# Reading a nanobody interface on a Vibrio cupredoxin-like domain

Our target was an EfeO-type cupredoxin-like domain-containing protein from Vibrio, possibly just one domain of it. The site combined strands and loops, with aromatic and aliphatic side chains among charges of both signs.

Target sequence: MVNWAKQWAVIALLMASGVAQANIHQWKETEYQTYSDKTHVKFKLINKFSKTAPFYVRIDDKKFPNKLMLSPDQEIELDITFDTPPGITSVKHVCTLMITGEENDYETCTKLTFKRY

Starting nanobody: DVQLQASGGGSVQAGGSLRLSCVASQNVDDDFTLGWYRQVPGSQRERVALIVGRDLYYAGSVEGRFTISRDNAKNSIYLQMNNLKPEDSAVYYCRAKKRGIYWGQGTQVTVSS

The two are predicted to dock like this:
Amino acid sequence: MVNWAKQWAVIALLMASGVAQANIHQWKETEYQTYSDKTHVKFKLINKFSKTAPFYVRIDDKKFPNKLMLSPDQEIELDITFDTPPGITSVKHVCTLMITGEENDYETCTKLTFKRY
Amino acid sequence: DVQLQASGGGSVQAGGSLRLSCVASQNVDDDFTLGWYRQVPGSQRERVALIVGRDLYYAGSVEGRFTISRDNAKNSIYLQMNNLKPEDSAVYYCRAKKRGIYWGQGTQVTVSS
């Protein structure tokens, strides 16, 4: 007897995995320890969508207006400099919005933590 | 939290025009992605027009006929709809997106032949 709770789980997993993987972040690390007031980080942004699409960067509440056009499977390395003031742990969300022309404009976010000594 | 109030819908003959307005409860600055979407009963909500920074995006079915714009002084987003067709009939929703996604309540557009 097939448990239809298992059917629901399988359907949900397949839908999530098929859709969520088109706007890819590759980070070497997401937790940083720093002694500087400014911290430089890099990541790769990868277009795994089937078409060329524009990408936009947002860091926390600040959107950057520069449009990044990426072809299918194209990757670009992005350099970002953060202010990392002494005496606090800074938390930043680096997000990219991909415009697909379909209903789902997917935004992928990565949380970064900076422990400033 | 941003609240959006949509208006300007109505009934119009094919070939006619309507202007939709969406007023935000607080400033929707250039850091928001702003848009208009529409939904026909039984279908998923589809994107009609989008503002991302200075860039404008339109669904192919409305390009050349519809214009999205914003007025930051009035905290408003507009959709000018020209040369309306019966297939444009839907409930139109404005959306503002930054970290969160905020939707207006919708305004009905009905285009008769």

Nothing here was measured: every structure was predicted, and every binding outcome was inferred from those predictions. Numbering runs sequentially along each chain, with no antibody scheme. A script chose the swaps, and each variant was built on and compared with the best design so far, the reference.

## 1. T33I and G53D

Let's begin at the target's Lys63, which hydrogen-bonded to Thr33 in the nanobody's CDR1 and grazed Gly53 in CDR2. Compared with the reference, the binder carrying T33I and G53D showed essentially no change in predicted affinity, so neither swap was kept.

Ile33 packed on the target's Leu97, while Asp53 formed a salt bridge with its Lys63 and touched its Pro65. These gains may simply have offset the lost hydrogen bond.

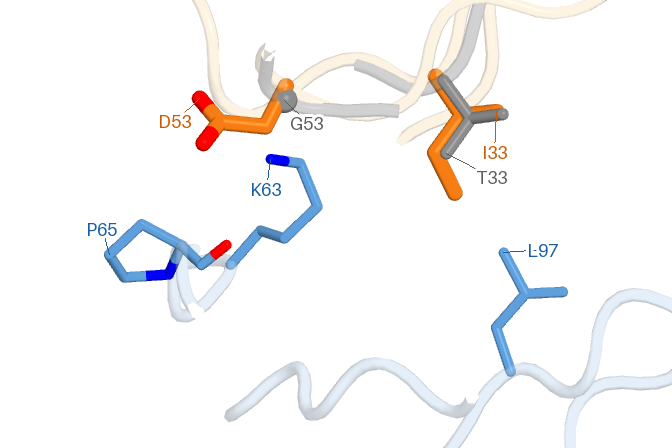
T33I and G53D beside Lys63, Pro65 and Leu97, with old side chains gray, new ones orange and target residues blue. In every panel, a dashed line is a polar contact in that particular model; the text goes by what most predictions agree on, which may be fewer bonds.

## 2. V52I and D55P

In CDR2, Val52 and Asp55 both leaned on the target's Tyr56, and Asp55 also hydrogen-bonded to it. Together, V52I and D55P were predicted to be highly unfavorable for binding, and were dropped.

No reliable pose emerged. Proline cannot supply that side-chain hydrogen bond and isoleucine needs more room, so either could have been responsible.

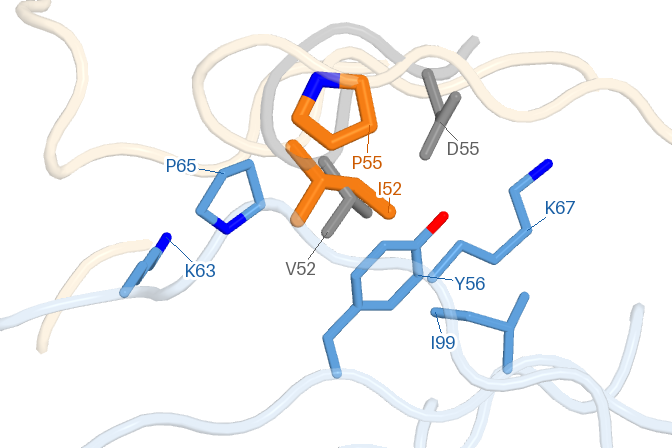
V52I and D55P near the target's Tyr56, Lys63 and Lys67.

## 3. D31T and F32L

In CDR1, Asp31 packed on the target's Lys62 and hydrogen-bonded to its Lys63 backbone, while Phe32 bonded to Lys63 through its own backbone. With D31T and F32L made, predicted recognition deteriorated, and the reference stood.

Both new residues only brushed the target. The loss of those hydrogen bonds probably loosened the loop's hold.

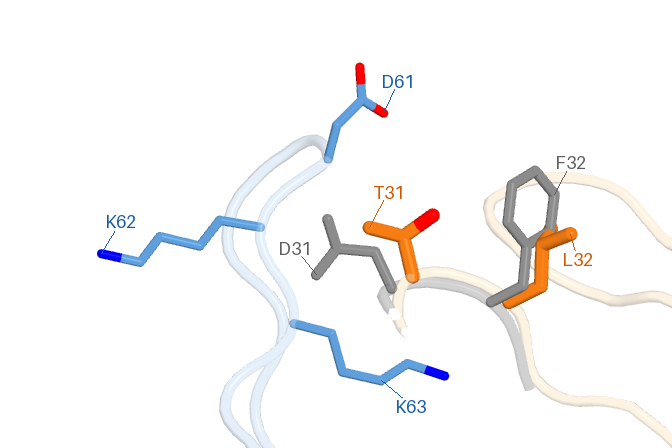
D31T and F32L beside the target's Asp61, Lys62 and Lys63.

## 4. Y57R

Now look at Tyr57 in CDR2, which lay against the target's Pro54, Tyr56 and Ile99 and hydrogen-bonded to Tyr56. Once Y57R was made, the modelled interaction was severely undermined, and the swap was discarded.

The binder could no longer be placed with confidence. Presumably a flexible, charged chain was a poor substitute for a flat ring on this largely nonpolar patch.

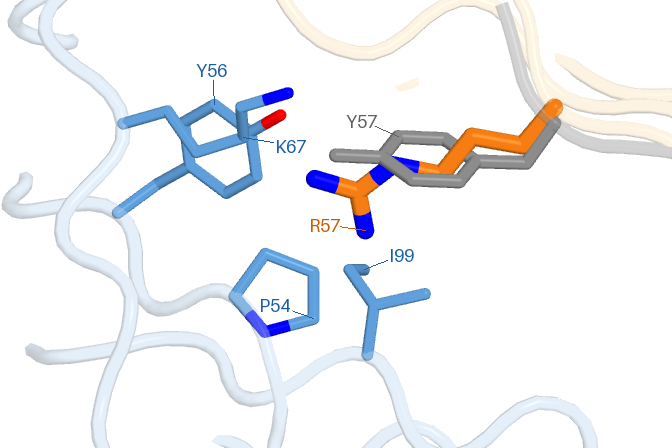
Y57R laid onto the earlier pose, near the target's Pro54, Tyr56 and Ile99.

## 5. T33M and Y57D

Consider T33M with Y57D, replacing the threonine bonded to the target's Lys63 and that same CDR2 ring. Relative to the reference, predicted affinity was lowered, and both were left behind.

The pose shifted. Met33 packed on the target's Leu97 and Ile99, Asp57 paired with its Lys67, and the framework reached its Glu103. However, salt bridges to the target's Asp105 and Glu107 disappeared, and the new contacts apparently could not replace these and the ring.

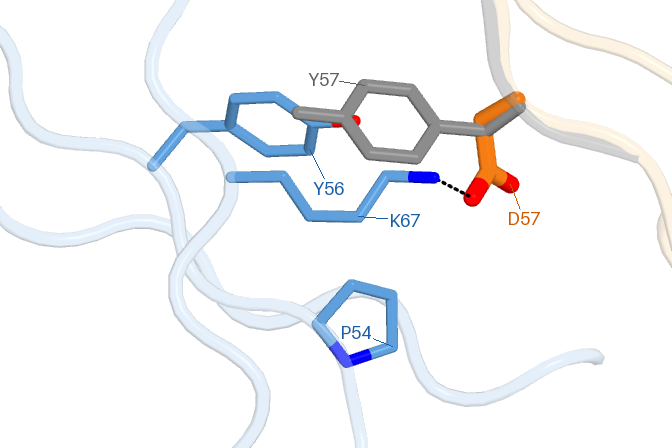
Y57D, with the old binder laid onto the new pose, near the target's Pro54, Tyr56 and Lys67.

## 6. D31N and R54E

Asp31 sat against the target's Lys62 and Lys63, whereas Arg54 in CDR2 had no steady partner. The D31N and R54E variant was predicted to be better able to bind, and it became the reference.

Asn31 kept the backbone hydrogen bond and added packing on the target's Asp61, plausibly because a neutral amide escapes repulsion from that carboxylate. Glu54 made no lasting contact, but the charge reversal could still have contributed.

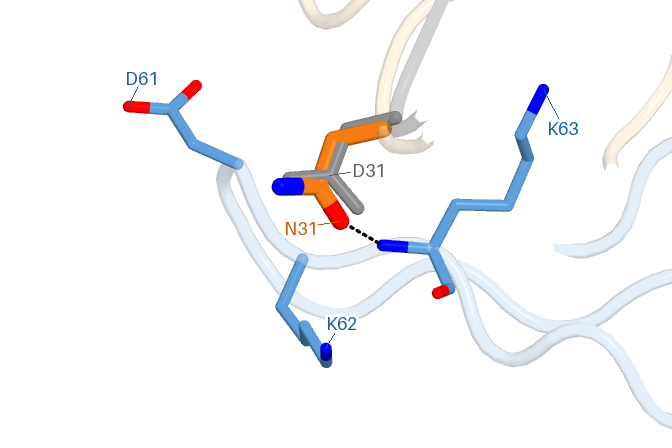
D31N beside the target's Asp61, Lys62 and Lys63.

## 7. V52I and D55S

Back in CDR2, Val52 now touched the target's Tyr56 and Lys63, and Asp55 still bonded to Tyr56. Compared with the reference, the binder carrying V52I and D55S showed a large loss of predicted affinity, and was set aside.

Again there was no trustworthy pose. Serine is gentler on a backbone than proline, so proline alone seemed an unlikely explanation for variant 2. Both variants added Ile52 and removed Asp55, leaving those causes entangled.

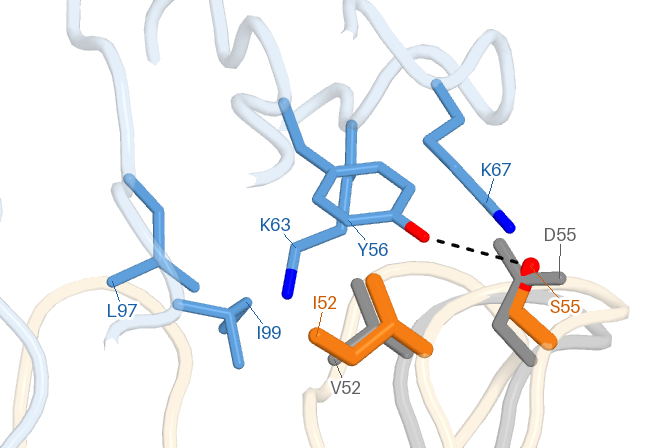
V52I and D55S near the target's Tyr56, Lys63 and Lys67.

## 8. N31W and V52N

The binder's Asn31 lay along the target's Asp61 to Lys63, and Val52 against its Tyr56 and Lys63. N31W with V52N was computed to be strongly unfavorable for binding, so the reference held.

Trp31 covered the same stretch without the backbone hydrogen bond. Asn52 stayed on the target's Tyr56 and bonded to its Lys63, while the binder's Arg99 lost packing on the target's Asp60. Bulk at 31, polarity at 52, or both may have spoiled the fit.

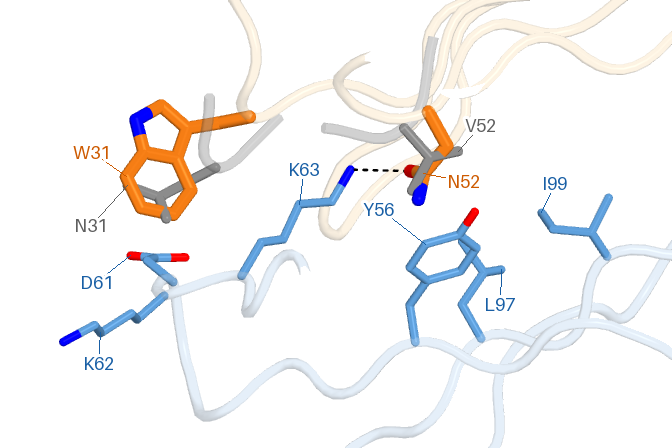
N31W and V52N near the target's Tyr56, Asp61, Lys62 and Lys63.

## 9. K98L

Over in CDR3, Lys98 packed on the target's Asp61 and made a backbone hydrogen bond to its Arg58. With K98L made, predicted recognition improved, and this variant took over as the reference.

Leu98 still packed on the target's Asp61, so the contacts alone did not explain the gain. Perhaps it helped to remove a positive charge near the target's Arg58, which already faced the binder's Lys97 and Arg99.

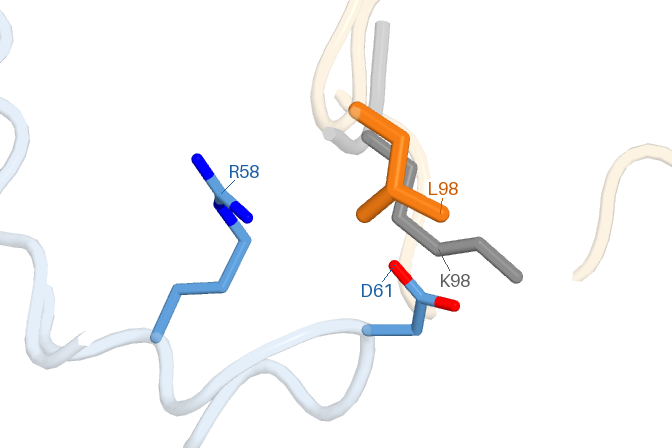
K98L beside the target's Arg58 and Asp61.

## 10. D30R

Asp30 in CDR1 had no consistent contact with the target. Once D30R was made, the modelled interaction was preserved much as in the reference, and the swap was not adopted.

Arg30 only skimmed the target's Lys63, and framework Arg47 gained a hydrogen bond to the target's Gly101 backbone. Position 30 seemed too peripheral for its charge to matter much.

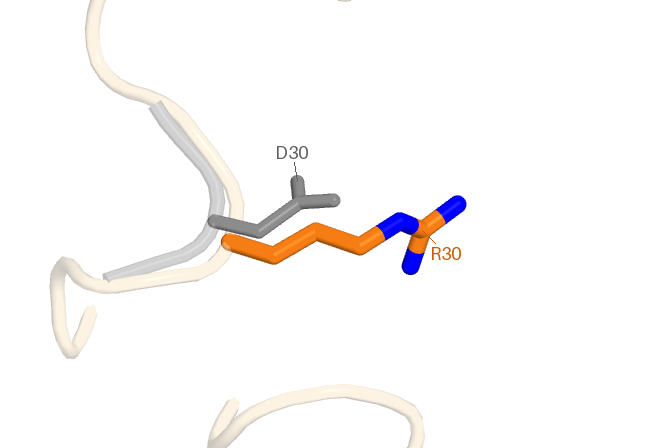
D30R, with no target residue close enough to be drawn.

## 11. T33G and K97L

Consider T33G with K97L. The binder's Thr33 bonded to the target's Lys63, and Lys97 in CDR3 formed a salt bridge with the target's Glu107, close to its Arg58. Predicted affinity was sharply lowered, and the reference stayed.

Gly33 hardly reached the target, and the new leucine packed on the target's Leu97 and Asp105. The binder's Asn31 also lost its hold on the target's Lys62 and Lys63, and Arg95 its bridge to the target's Asp105. Removing those polar anchors probably unsettled their neighbors.

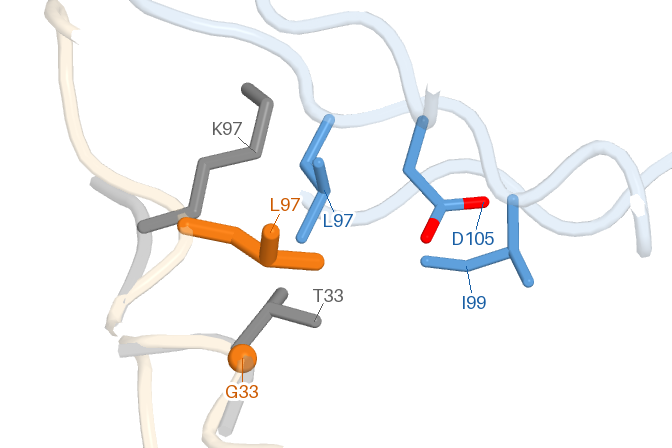
K97L and T33G, with the old binder laid onto the new pose, near the target's Leu97, Ile99 and Asp105.

## 12. D30R and G100N

Neither Asp30 in CDR1 nor Gly100 in CDR3 held on to the target. The D30R and G100N variant was predicted to be about as able to bind as the reference, which remained in place.

Neither replacement found a steady partner. Since D30R alone had made little difference, G100N looked roughly neutral too.

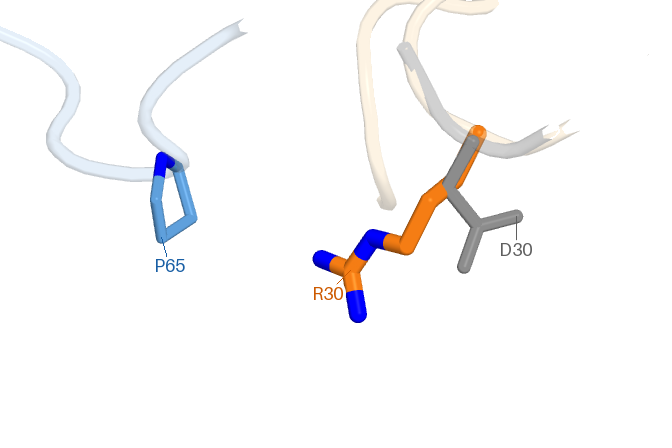
D30R, with the target's Pro65 drawn.

## 13. G53L and G100N

Gly53 in CDR2 just grazed the target's Lys63, and Gly100 remained unengaged. Compared with the reference, the binder carrying G53L and G100N showed a gain in predicted affinity, and both swaps were carried forward.

Leu53 settled against the target's Tyr56, Lys63 and Pro65. The binder's Asn31 added packing on that lysine, and Asp55 gained a salt bridge to the target's Lys67. Asn100 still lacked a partner and had looked neutral before, so leucine filling empty space was the likelier cause.

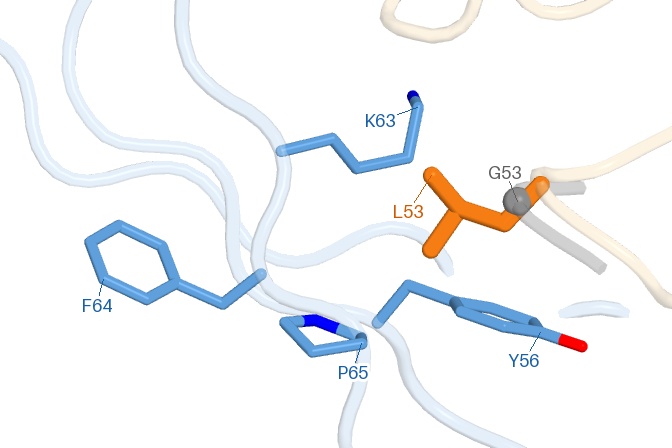
G53L among the target's Tyr56, Lys63, Phe64 and Pro65.

## 14. N31K and R99Y

The binder's Asn31 now hydrogen-bonded to the backbone of the target's Asp61 and Lys63, while Arg99 in CDR3 formed a salt bridge with Asp61. N31K with R99Y was predicted to be very unfavorable for binding, and neither was retained.

Lys31 took over the salt bridge, and Tyr99 packed on the target's Asp60 and Asp61, bonding to the latter's backbone. But the amide's hydrogen bonds vanished, as did links from the binder's Tyr37 and Asp55 to the target's Asp105 and Lys67. A relocated charge pair apparently could not make up for that network.

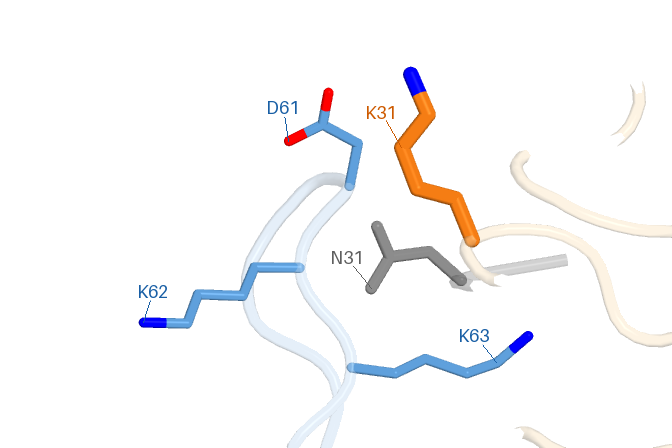
N31K beside the target's Asp61, Lys62 and Lys63.

## 15. F32V and L53F

Phe32 in CDR1 by now only brushed the target's Lys63, and Leu53 rested on its Tyr56, Lys63 and Pro65. With F32V and L53F made, predicted recognition deteriorated, so the reference was unchanged.

Val32 remained marginal, and Phe53 additionally reached the target's Phe64. Yet the binder's Asn31 and Val52 lost packing along the target's Asp61 to Lys63. The larger ring may have displaced them, or losing Phe32 may have reshaped CDR1.

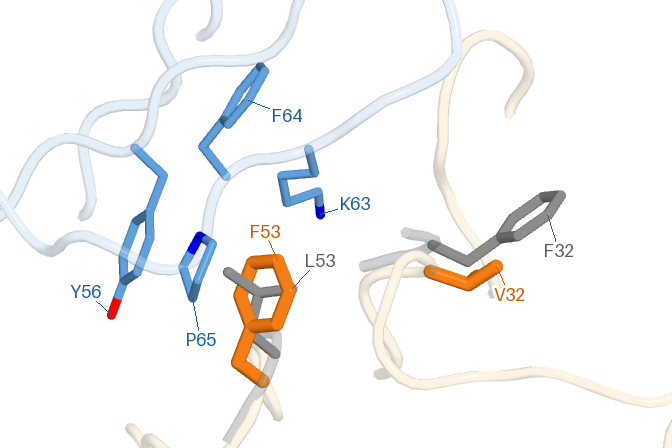
L53F and F32V near the target's Tyr56, Lys63, Phe64 and Pro65.

## 16. N31D and R99H

The binder's Asn31 gripped the target's backbone around Asp61, and Arg99 paired with that aspartate's side chain. Once N31D and R99H were made, the modelled interaction was undermined, and the reference was kept.

His99 hydrogen-bonded to the target's Arg58 and Asp61, but Asp31 scarcely made contact. The binder's Asp30 and Phe32 gained contacts while Thr33, Val52 and Leu53 lost some. This fitted repulsion between Asp31 and the target's Asp61, although the missing salt bridge could also have mattered.

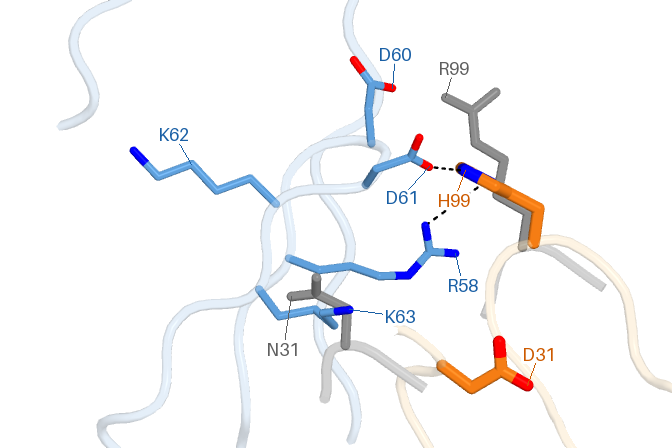
N31D and R99H near the target's Arg58, Asp60, Asp61 and Lys63.

## The design we ended with

Variant 13 was the best overall, carrying D31N, G53L, R54E, K98L and G100N. It had a confidently modelled interface and was predicted to bind far better than the start.

Final nanobody: DVQLQASGGGSVQAGGSLRLSCVASQNVDDNFTLGWYRQVPGSQRERVALIVLEDLYYAGSVEGRFTISRDNAKNSIYLQMNNLKPEDSAVYYCRAKLRNIYWGQGTQVTVSS

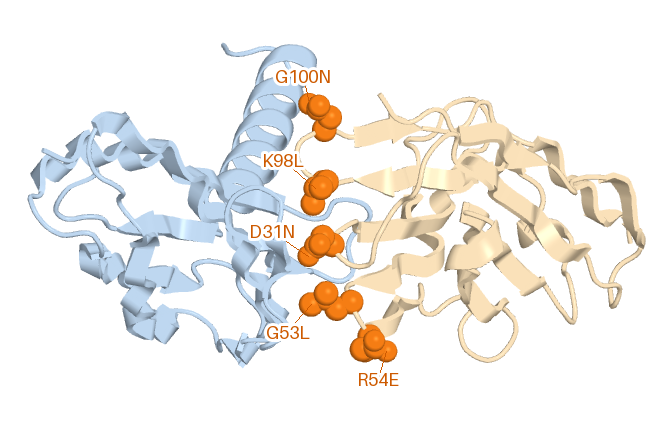
The whole final complex, with the target pale blue, the binder pale orange and side chains that differ from the start as orange spheres.

## What this target wanted

So what should you take away? Around the target's Tyr56, the predictions favored a closely fitted CDR2: aromatic Tyr57, compact Val52, medium-sized nonpolar Leu53, and Asp55 reaching both that tyrosine and the target's Lys67. Along the target's Asp61 to Lys63, they favored neutral hydrogen-bonding side chains in CDR1, namely Asn31 and Thr33.

In CDR3, they favored nonpolar Leu98 amid positive charges with acidic partners: Arg95, Lys97 and Arg99, facing the target's Asp105, Glu107 and Asp61 respectively. Framework Tyr37 also bonded to that Asp105, whereas binder positions 30 and 100 appeared tolerant.

The predictions argued against putting a charge at binder position 57, adding charge or bulk at 31, disturbing Val52 and Asp55, or giving up the CDR3 salt bridges. Most of those warnings came from paired swaps, so hold the individual assignments loosely. Above all, the predictions favored new contacts that left the existing network intact.